The target is a DUF2528 family protein from Pseudomonas.

Target sequence: MQEQQNAADNAEGVEGIKRYIVKDTWKDYEVTLEVNHAVLTPERAKLINDFWTNSEDRLDQCDGDVVKTAIQLFGQEAICTFLRDGGASFGPVPEWVAKRQSAELRSGEGWGGEEGGSEYGWCGMRVLVASVGLPCFDELELAEVKSCSSS

Starting binder sequence: SRAAYEYYRSLSPEQRAEVRELAAELIEFYARNAGRPAEEVQKEAAEALPPSLLADELSEEQKDAIYEIQKAFRRSGKPSIEEFLDELEALQ

In silico complex, binder last:
């Protein structure tokens, strides 16, 4: 009985794969993530969330759901990484491209890296779509700040 | 981006031309199709892209080069992949 239940519980990837959008509406940044919940367990999500300071505040903002907290953190990491890399705009890409993009994200501290051929790595997450743009130089304006007493 | 330039410079002129064309095709096609349903994009990709990009027929070295070019292009801030690739060639 337990082995049959364990086999059903170990049918990973089939019932536990979900997609999420992490979005910064004000700046119009968006990433689409795919999460294998058989890998991103509450225990692993807690390890991820606790790696950085302010873990309790993040958890509270997610209503105590540590798995959602970890997913939102990965989305934040992806957005920040893409900003550092000059922006990203891509839809579904060939699998070999997606694999490299996600592996690079997971190589950061706290994400656990790759785990035995899994496309989701130790953290159970990968990036499928990104829309993260930087400001364009030709859309900037320069204005000198004058003394407030003289305006 | 230094690693990308060093790898690109290690290629023969014929290899650079091939990598350059494949990288440009990949970047332009998938950038234009951002946010579309994957099934629709994959169908159109079969008509628009070199078969090697889709059938995973590329060597790991070619994949690395194309990926590094994409990353270097993103970091360059250039308005187009064509302008970026022209500058990349000028470093030779």
């Amino acid at each position: 009985m337990q082995e049959q239940q364990n086999a059903a519980d170990n049918a990973e990837g089939v019932e536990g794969i979900k997609r999420y959008i992490v979005k910064d509406t004000w700046k119009d940044y968006e990433v689409t993530l795919e999460v294998n919940h058989a890998v991103l367990t509450p225990e692993r999500a807690k390890l991820i969330n606790d790696f950085w300071t302010n873990s309790e505040d993040r958890l509270d903002q997610c209503d105590g759901d540590v798995v959602k907290t970890a997913i939102q953190l990965f989305g934040q990491e992806a957005i920040c990484t893409f900003l550092r890399d000059g922006g990203a705009s891509f839809g579904p890409v060939p699998e070999w491209v997606a694999k490299r993009q996600s592996a690079e994200l997971r190589s950061g501290e706290g994400w656990g890296g790759e785990e035995g051929g899994s496309e989701y790595g130790w953290c159970g997450m990968r990036v499928l779509v990104a829309s993260v743009g930087l400001p364009c130089f030709d859309e900037l304006e320069l204005a000198e700040v004058k003394s407030c007493s003289s305006s | 981006s230094r690693a990308a330039y060093e790898y690109y410079r290690s290629l023969s002129p014929e290899q650079r031309a091939e990598v350059r064309e494949l990288a440009a095709e990949l970047i332009e096609f998938y950038a234009r199709n951002a946010g579309r349903p994957a099934e629709e994009v994959q169908k159109e990709a079969a008509e628009a892209l070199p078969p090697s990009l889709l059938a995973d027929e590329l060597s790991e070295e070619q994949k690395d080069a194309i990926y590094e070019i994409q990353k270097a292009f993103r970091r360059s801030g250039k308005p187009s992949i064509e302008e970026f690739l022209d500058e990349l060639e000028a470093l030779q």

All structures and effects on binding described here are predicted by computation, and none has been measured.

Mutant 1 introduces L26V, E60W and K71H into the starting design, and predicted binding is far weaker. In the starting design, E60 and K71 of binder helix 4 form salt bridges with target R100 and E104, while L26 in helix 2 grazes target P94 and V97. The mutant cannot be placed reliably on the target, plausibly because tryptophan and a mostly neutral histidine cannot sustain those charge pairs. The starting design remains the current lead.

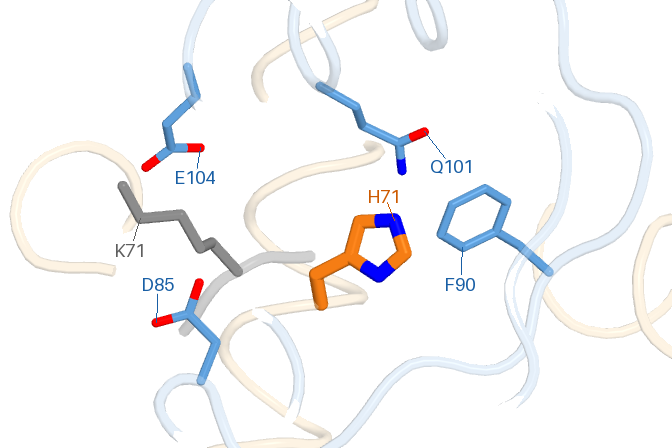
Binder K71H near target D85, F90, Q101 and E104, with the mutant overlaid on the earlier pose, the old side chain gray, the new one orange and target residues blue. Dashes in these pictures mark polar contacts in a single prediction; the text goes by what most predictions agree on, which may be fewer bonds.

Mutant 2 carries Q15E, A38S and A48S and gives a large predicted gain. Binder positions 15 and 48 have no persistent target contact before or after. In helix 3, S38 rests against target P92, which the alanine did not steadily reach. Binder V41 also meets P92, and binder Y30 gains backbone-mediated hydrogen bonds with target S89 and V93. Closer seating against this target loop may explain the gain, though no single mutation can be credited. All three are carried forward in what is now the current lead.

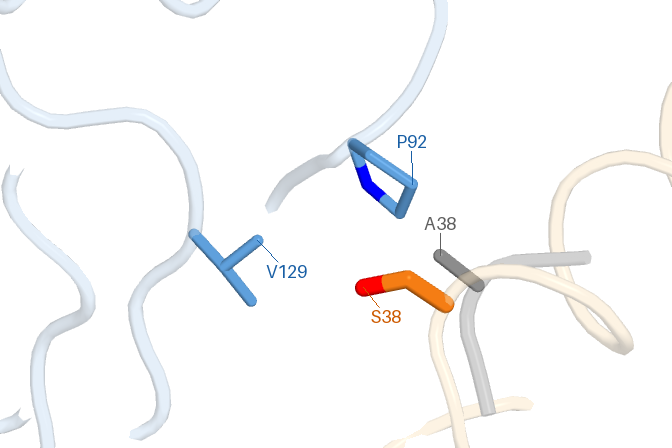
Binder A38S beside target P92 and V129, with the old binder overlaid on the new pose.

Mutant 3 combines Y30P, A45L and L54Q, for a large predicted loss. In the current lead, Y30 of helix 2 lies against target S89, F90 and V93. Proline keeps the F90 and V93 contacts but loses the hydrogen bonds, and it may also distort the helix. Binder L45 touches target V93 more fully than alanine did, whereas the polar Q54 gives up the leucine's contact with that residue. The added nonpolar contact apparently cannot offset these losses, and the mutant is dropped.

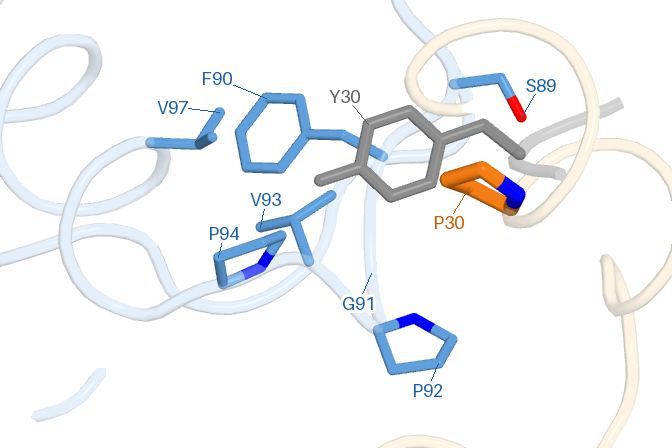
Binder Y30P with target residues S89 to P94 and V97.

With E60Q, D64S and R75L, mutant 4 is predicted to bind much more weakly. In the current lead, binder E60 and D64 both pair with target R100, and binder R75 pairs with target D85. The mutations neutralize all three helix 4 positions, and no dependable model of the complex emerges. This suggests that the charge pairs matter as a group. The current lead is kept.

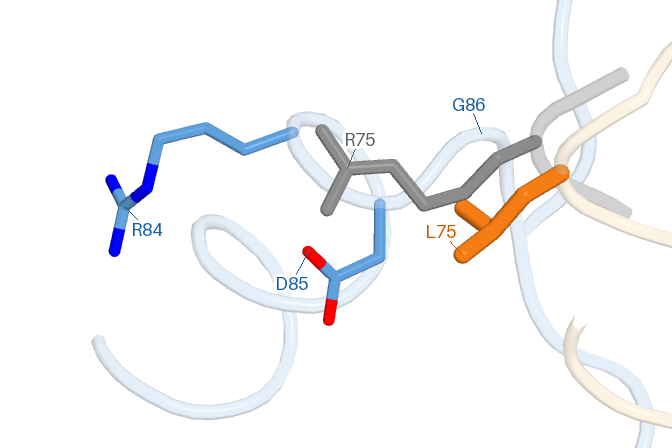
Binder R75L near target R84, D85 and G86.

In mutant 5, the combination of L54A, E60K and K63R is predicted to be harmful. Binder A54 no longer reaches target V93, and K60, now of the same charge as target R100, loses the glutamate's salt bridge and backbone hydrogen bond to it. Binder R63 keeps the lysine's contact with target W96 but not with R100. The binder shifts, so that its Y30 trades target S89 and F90 for P92 and P94, and its E39 pairs with target R19. The new contacts seem an inadequate substitute, and the mutations are not retained.

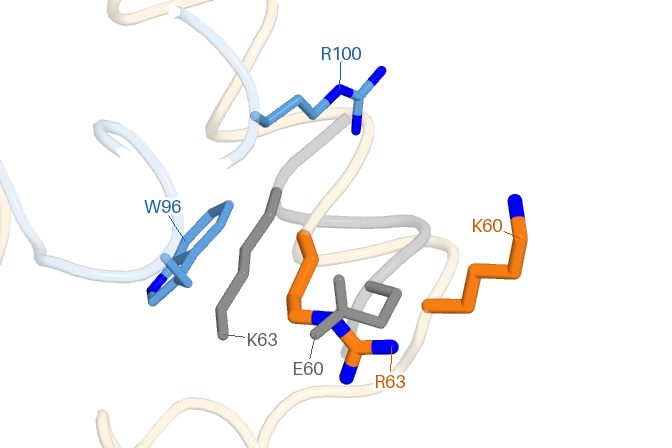
Binder K63R and E60K beside target W96 and R100.

Mutant 6 makes the changes L58F, D64E and Y67I, and predicted binding falls sharply. Binder F58, in a loop, contacts target W96 more fully than the leucine did, and E64 preserves the salt bridge with target R100. Binder I67 sits against target W96, V97 and R100 but cannot make the tyrosine's hydrogen bonds to target Q101 and E104. Some contacts appear elsewhere, but the backbone hydrogen bonds from binder Y30 to target S89 and from binder E60 to R100 disappear. Nonpolar contact appears to be a poor exchange for these polar anchors, so the current lead stands.

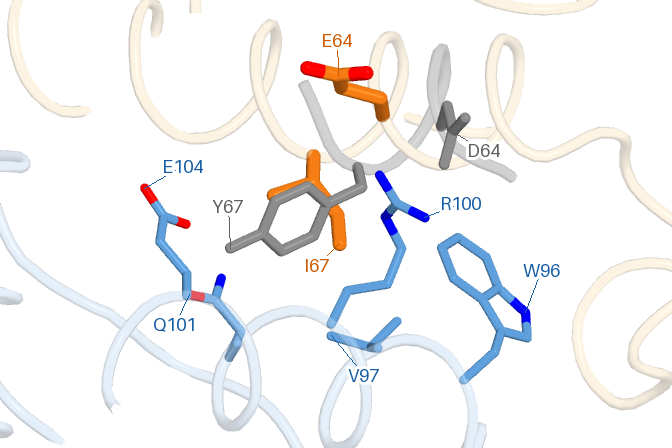
Binder Y67I and D64E with target W96, V97, R100, Q101 and E104.

Mutant 7, bearing Q42D, D64S and Y67F, also shows a large predicted loss. Its position on the target is too uncertain for new contacts to be assigned. Phenylalanine keeps the ring of binder Y67 but lacks the hydroxyl for bonding to target Q101 and E104, and S64 lacks the charge to pair with target R100. Aspartate also shortens and charges binder Q42, which lay against target P92. Any of these could contribute, and none is kept.

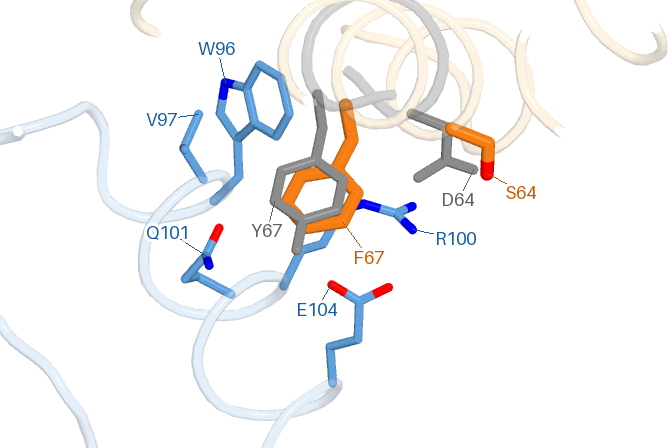
Binder Y67F and D64S with target W96, V97, R100, Q101 and E104.

Mutant 8 introduces L53R, D64K and K71R, which together are predicted to be very harmful. In the current lead, L53 sits in a loop against target W96, D64 pairs with target R100, and K71 pairs with target E104. The mutant has no well-defined bound arrangement. R71 conserves its charge, but the other mutations add positive charge to binder positions facing W96 and R100, where repulsion from the arginine is plausible. The current lead is unchanged.

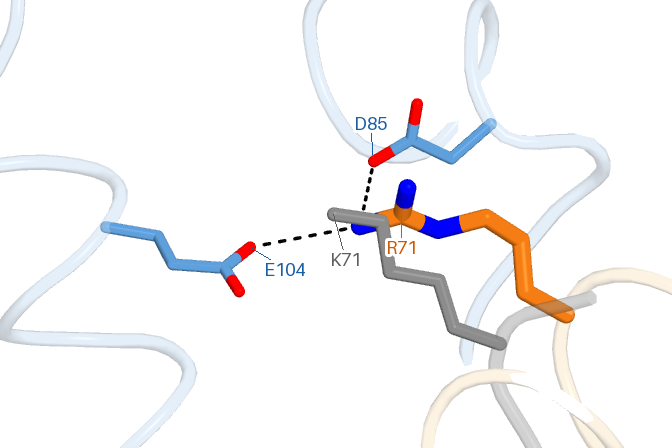
Binder K71R near target D85 and E104.

For mutant 9, with Y30H, L53Y and E60D, predicted binding is much weaker. Binder H30 still touches and hydrogen bonds to target S89 but loses the tyrosine's contacts with target F90 and V93. Binder Y53 lies against target P94 and W96 without the leucine's backbone hydrogen bond to W96. Binder D60 keeps its charge yet only brushes target R100, and binder L26 and S38 let go of target P94 and P92. Side-chain reach may therefore matter at positions 30 and 60. The mutant is set aside.

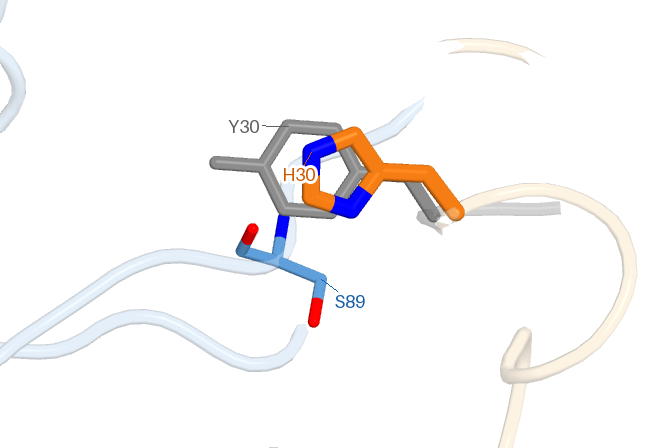
Binder Y30H beside target S89, with the old binder overlaid on the new pose.

Mutant 10 pairs F29Y with E60S and R75E, and the predicted loss is large. Binder position 29 only skims target V93 with either ring. Binder S60 cannot form the salt bridge with target R100, and E75 puts a negative charge beside target D85, replacing attraction with likely repulsion. Binder Y30 also loses its hydrogen bonds, while binder S38 leaves target P92 and bonds to target E30. The broken charge pairs are a likely cause, and the current lead is retained.

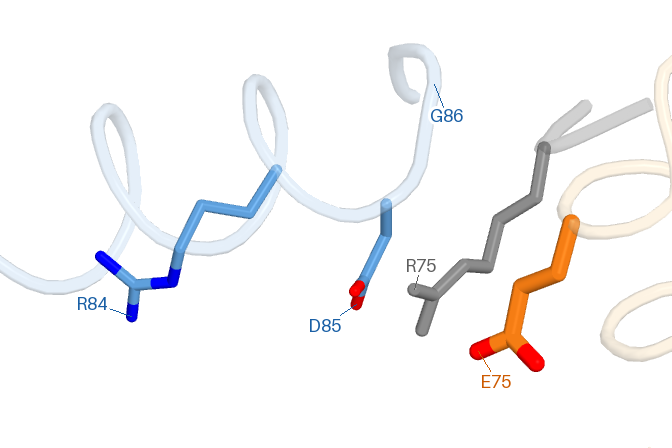
Binder R75E near target R84, D85 and G86.

The mutations in mutant 11 are L26M, L58P and R75K, and they weaken predicted binding greatly. In the current lead, L26 contacts target P94, L58 lightly touches target W96, and R75 pairs with target D85. The mutant yields no trustworthy complex, and the old contacts do not clearly explain why. Proline may reshape the binder loop, or lysine may reach D85 less well than arginine. Nothing is carried forward.

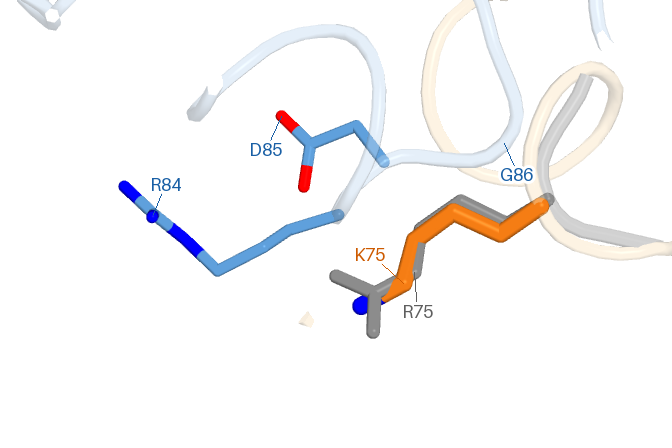
Binder R75K near target R84, D85 and G86.

Mutant 12 contains V41L, E60Y and K71Q, a set predicted to be strongly harmful. It enlarges the binder valine that touches target P92 and removes the charges by which binder E60 and K71 pair with target R100 and E104. No reliable placement is found. The result resembles that of mutant 1, which altered the same charge pairs, and says little about V41L itself. The current lead stays.

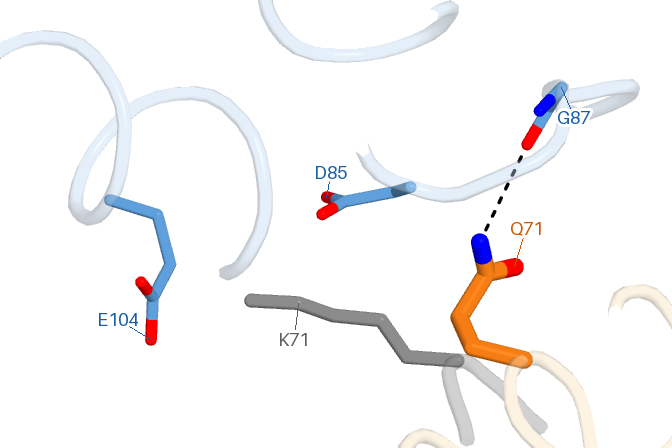
Binder K71Q near target D85, G87 and E104.

Mutant 13 brings together L26K, L53I and R75K, with far weaker predicted binding. Its bound arrangement is again unresolved. Binder K26 puts a charge where leucine met the nonpolar ring of target P94, and I53 changes the branching of the side chain beside target W96. R75K, at the contact with target D85, is shared with mutant 11, which raises suspicion of it without isolating its effect. These mutations are discarded.

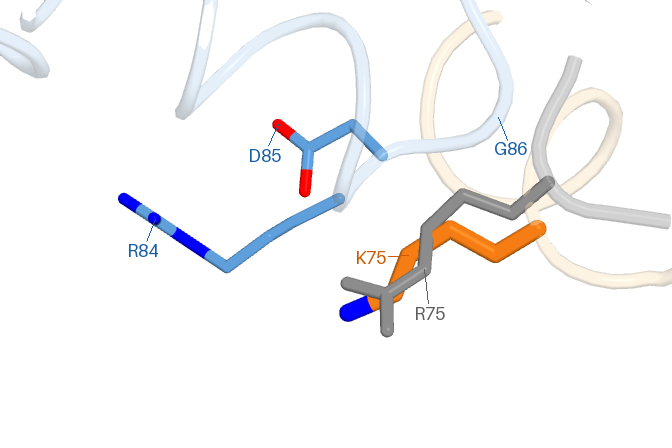
Binder R75K with target R84, D85 and G86.

Mutant 14 introduces A34W, Q42R and Q70K, and predicted binding is stronger. Binder A34, in a loop, only grazed target S89, whereas W34 spreads over S89 and the target strand residues S131, V132 and G133. Binder R42 keeps the glutamine's contact with target P92 and adds V93, although it approaches the like-charged target R19. Binder K70 turns a marginal contact into a hydrogen bond with the backbone of S89. Binder Y30 gains target G91, while the side-chain contact of binder L53 with target W96 is lost. Wider coverage around S89 probably outweighs the drawbacks, though the contributions cannot be separated. This mutant becomes the current lead.

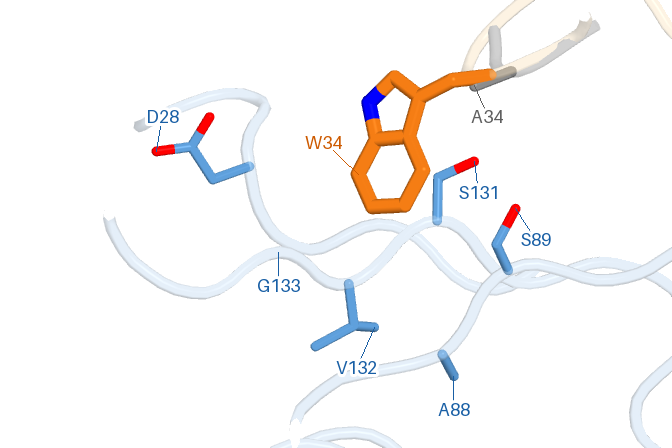
Binder A34W with target D28, A88, S89, S131, V132 and G133.

Mutant 15 adds S38W, L54D and Y67L to the current lead and produces a large predicted loss. Binder W38 keeps the serine's contact with target P92 and reaches target R19, but D54 abandons the nonpolar target V93. Binder L67, like the earlier isoleucine, lies against target W96, V97 and R100 without bonding to Q101 or E104. Nonpolar contacts grow around target V93 and V97, yet binder Y30 loses its hydrogen bond to target S89 and binder W34 withdraws from target V132 and G133. Extra bulk again seems unable to replace specific interactions, and the mutant is not adopted.

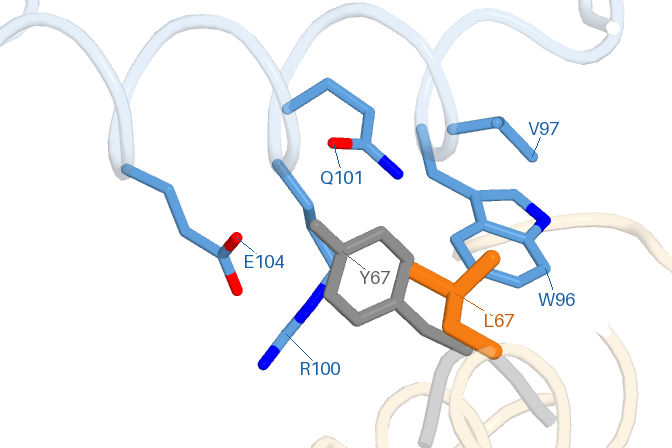
Binder Y67L with target W96, V97, R100, Q101 and E104.

The best design overall is mutant 14, which differs from the start by Q15E, A34W, A38S, Q42R, A48S and Q70K. Its predicted binding is far stronger than that of the starting design, and its interface is modelled with confidence.

Final binder sequence: SRAAYEYYRSLSPEERAEVRELAAELIEFYARNWGRPSEEVRKEAAESLPPSLLADELSEEQKDAIYEIKKAFRRSGKPSIEEFLDELEALQ

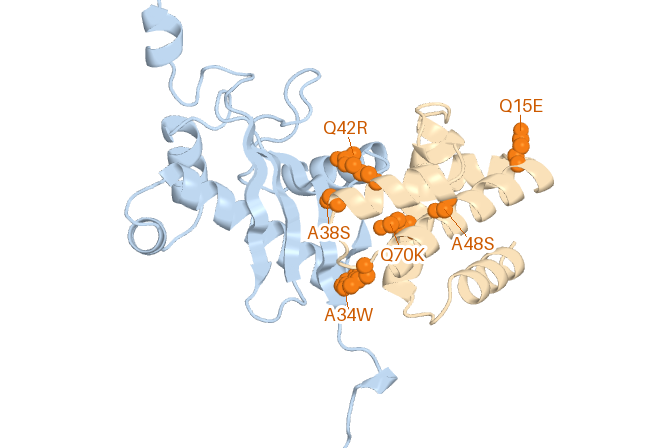
The final complex, with the target pale blue, the binder pale orange and side chains that differ from the start shown as orange spheres.

The predictions favor a binder whose helix 4 complements the target's charges, with E60 and D64 facing target R100, K71 facing target E104 and R75 facing target D85. They also favor tyrosine at binder position 67, for hydrogen bonds to target Q101 and E104, while binder K63 and I66 cover target W96. Along the target loop, the preferred arrangement has binder Y30 contacting S89 to G91 and V93, S38, V41 and R42 around target P92, and leucines at 26, 53 and 54 near target P94, W96 and V93. A large aromatic at binder position 34, reaching target S131 to G133, and a lysine at 70, bonding to the target S89 backbone, accompany a further predicted gain.

The predictions disfavor neutralizing or reversing the helix 4 charges, replacing either interface tyrosine at 30 or 67, and putting polar or small residues at position 54. Even charge-preserving substitutions at 60, 63, 64, 71 and 75 occur only in mutants with weaker predicted binding. Because every mutant carries several mutations, these preferences are inferred from combinations rather than established one residue at a time.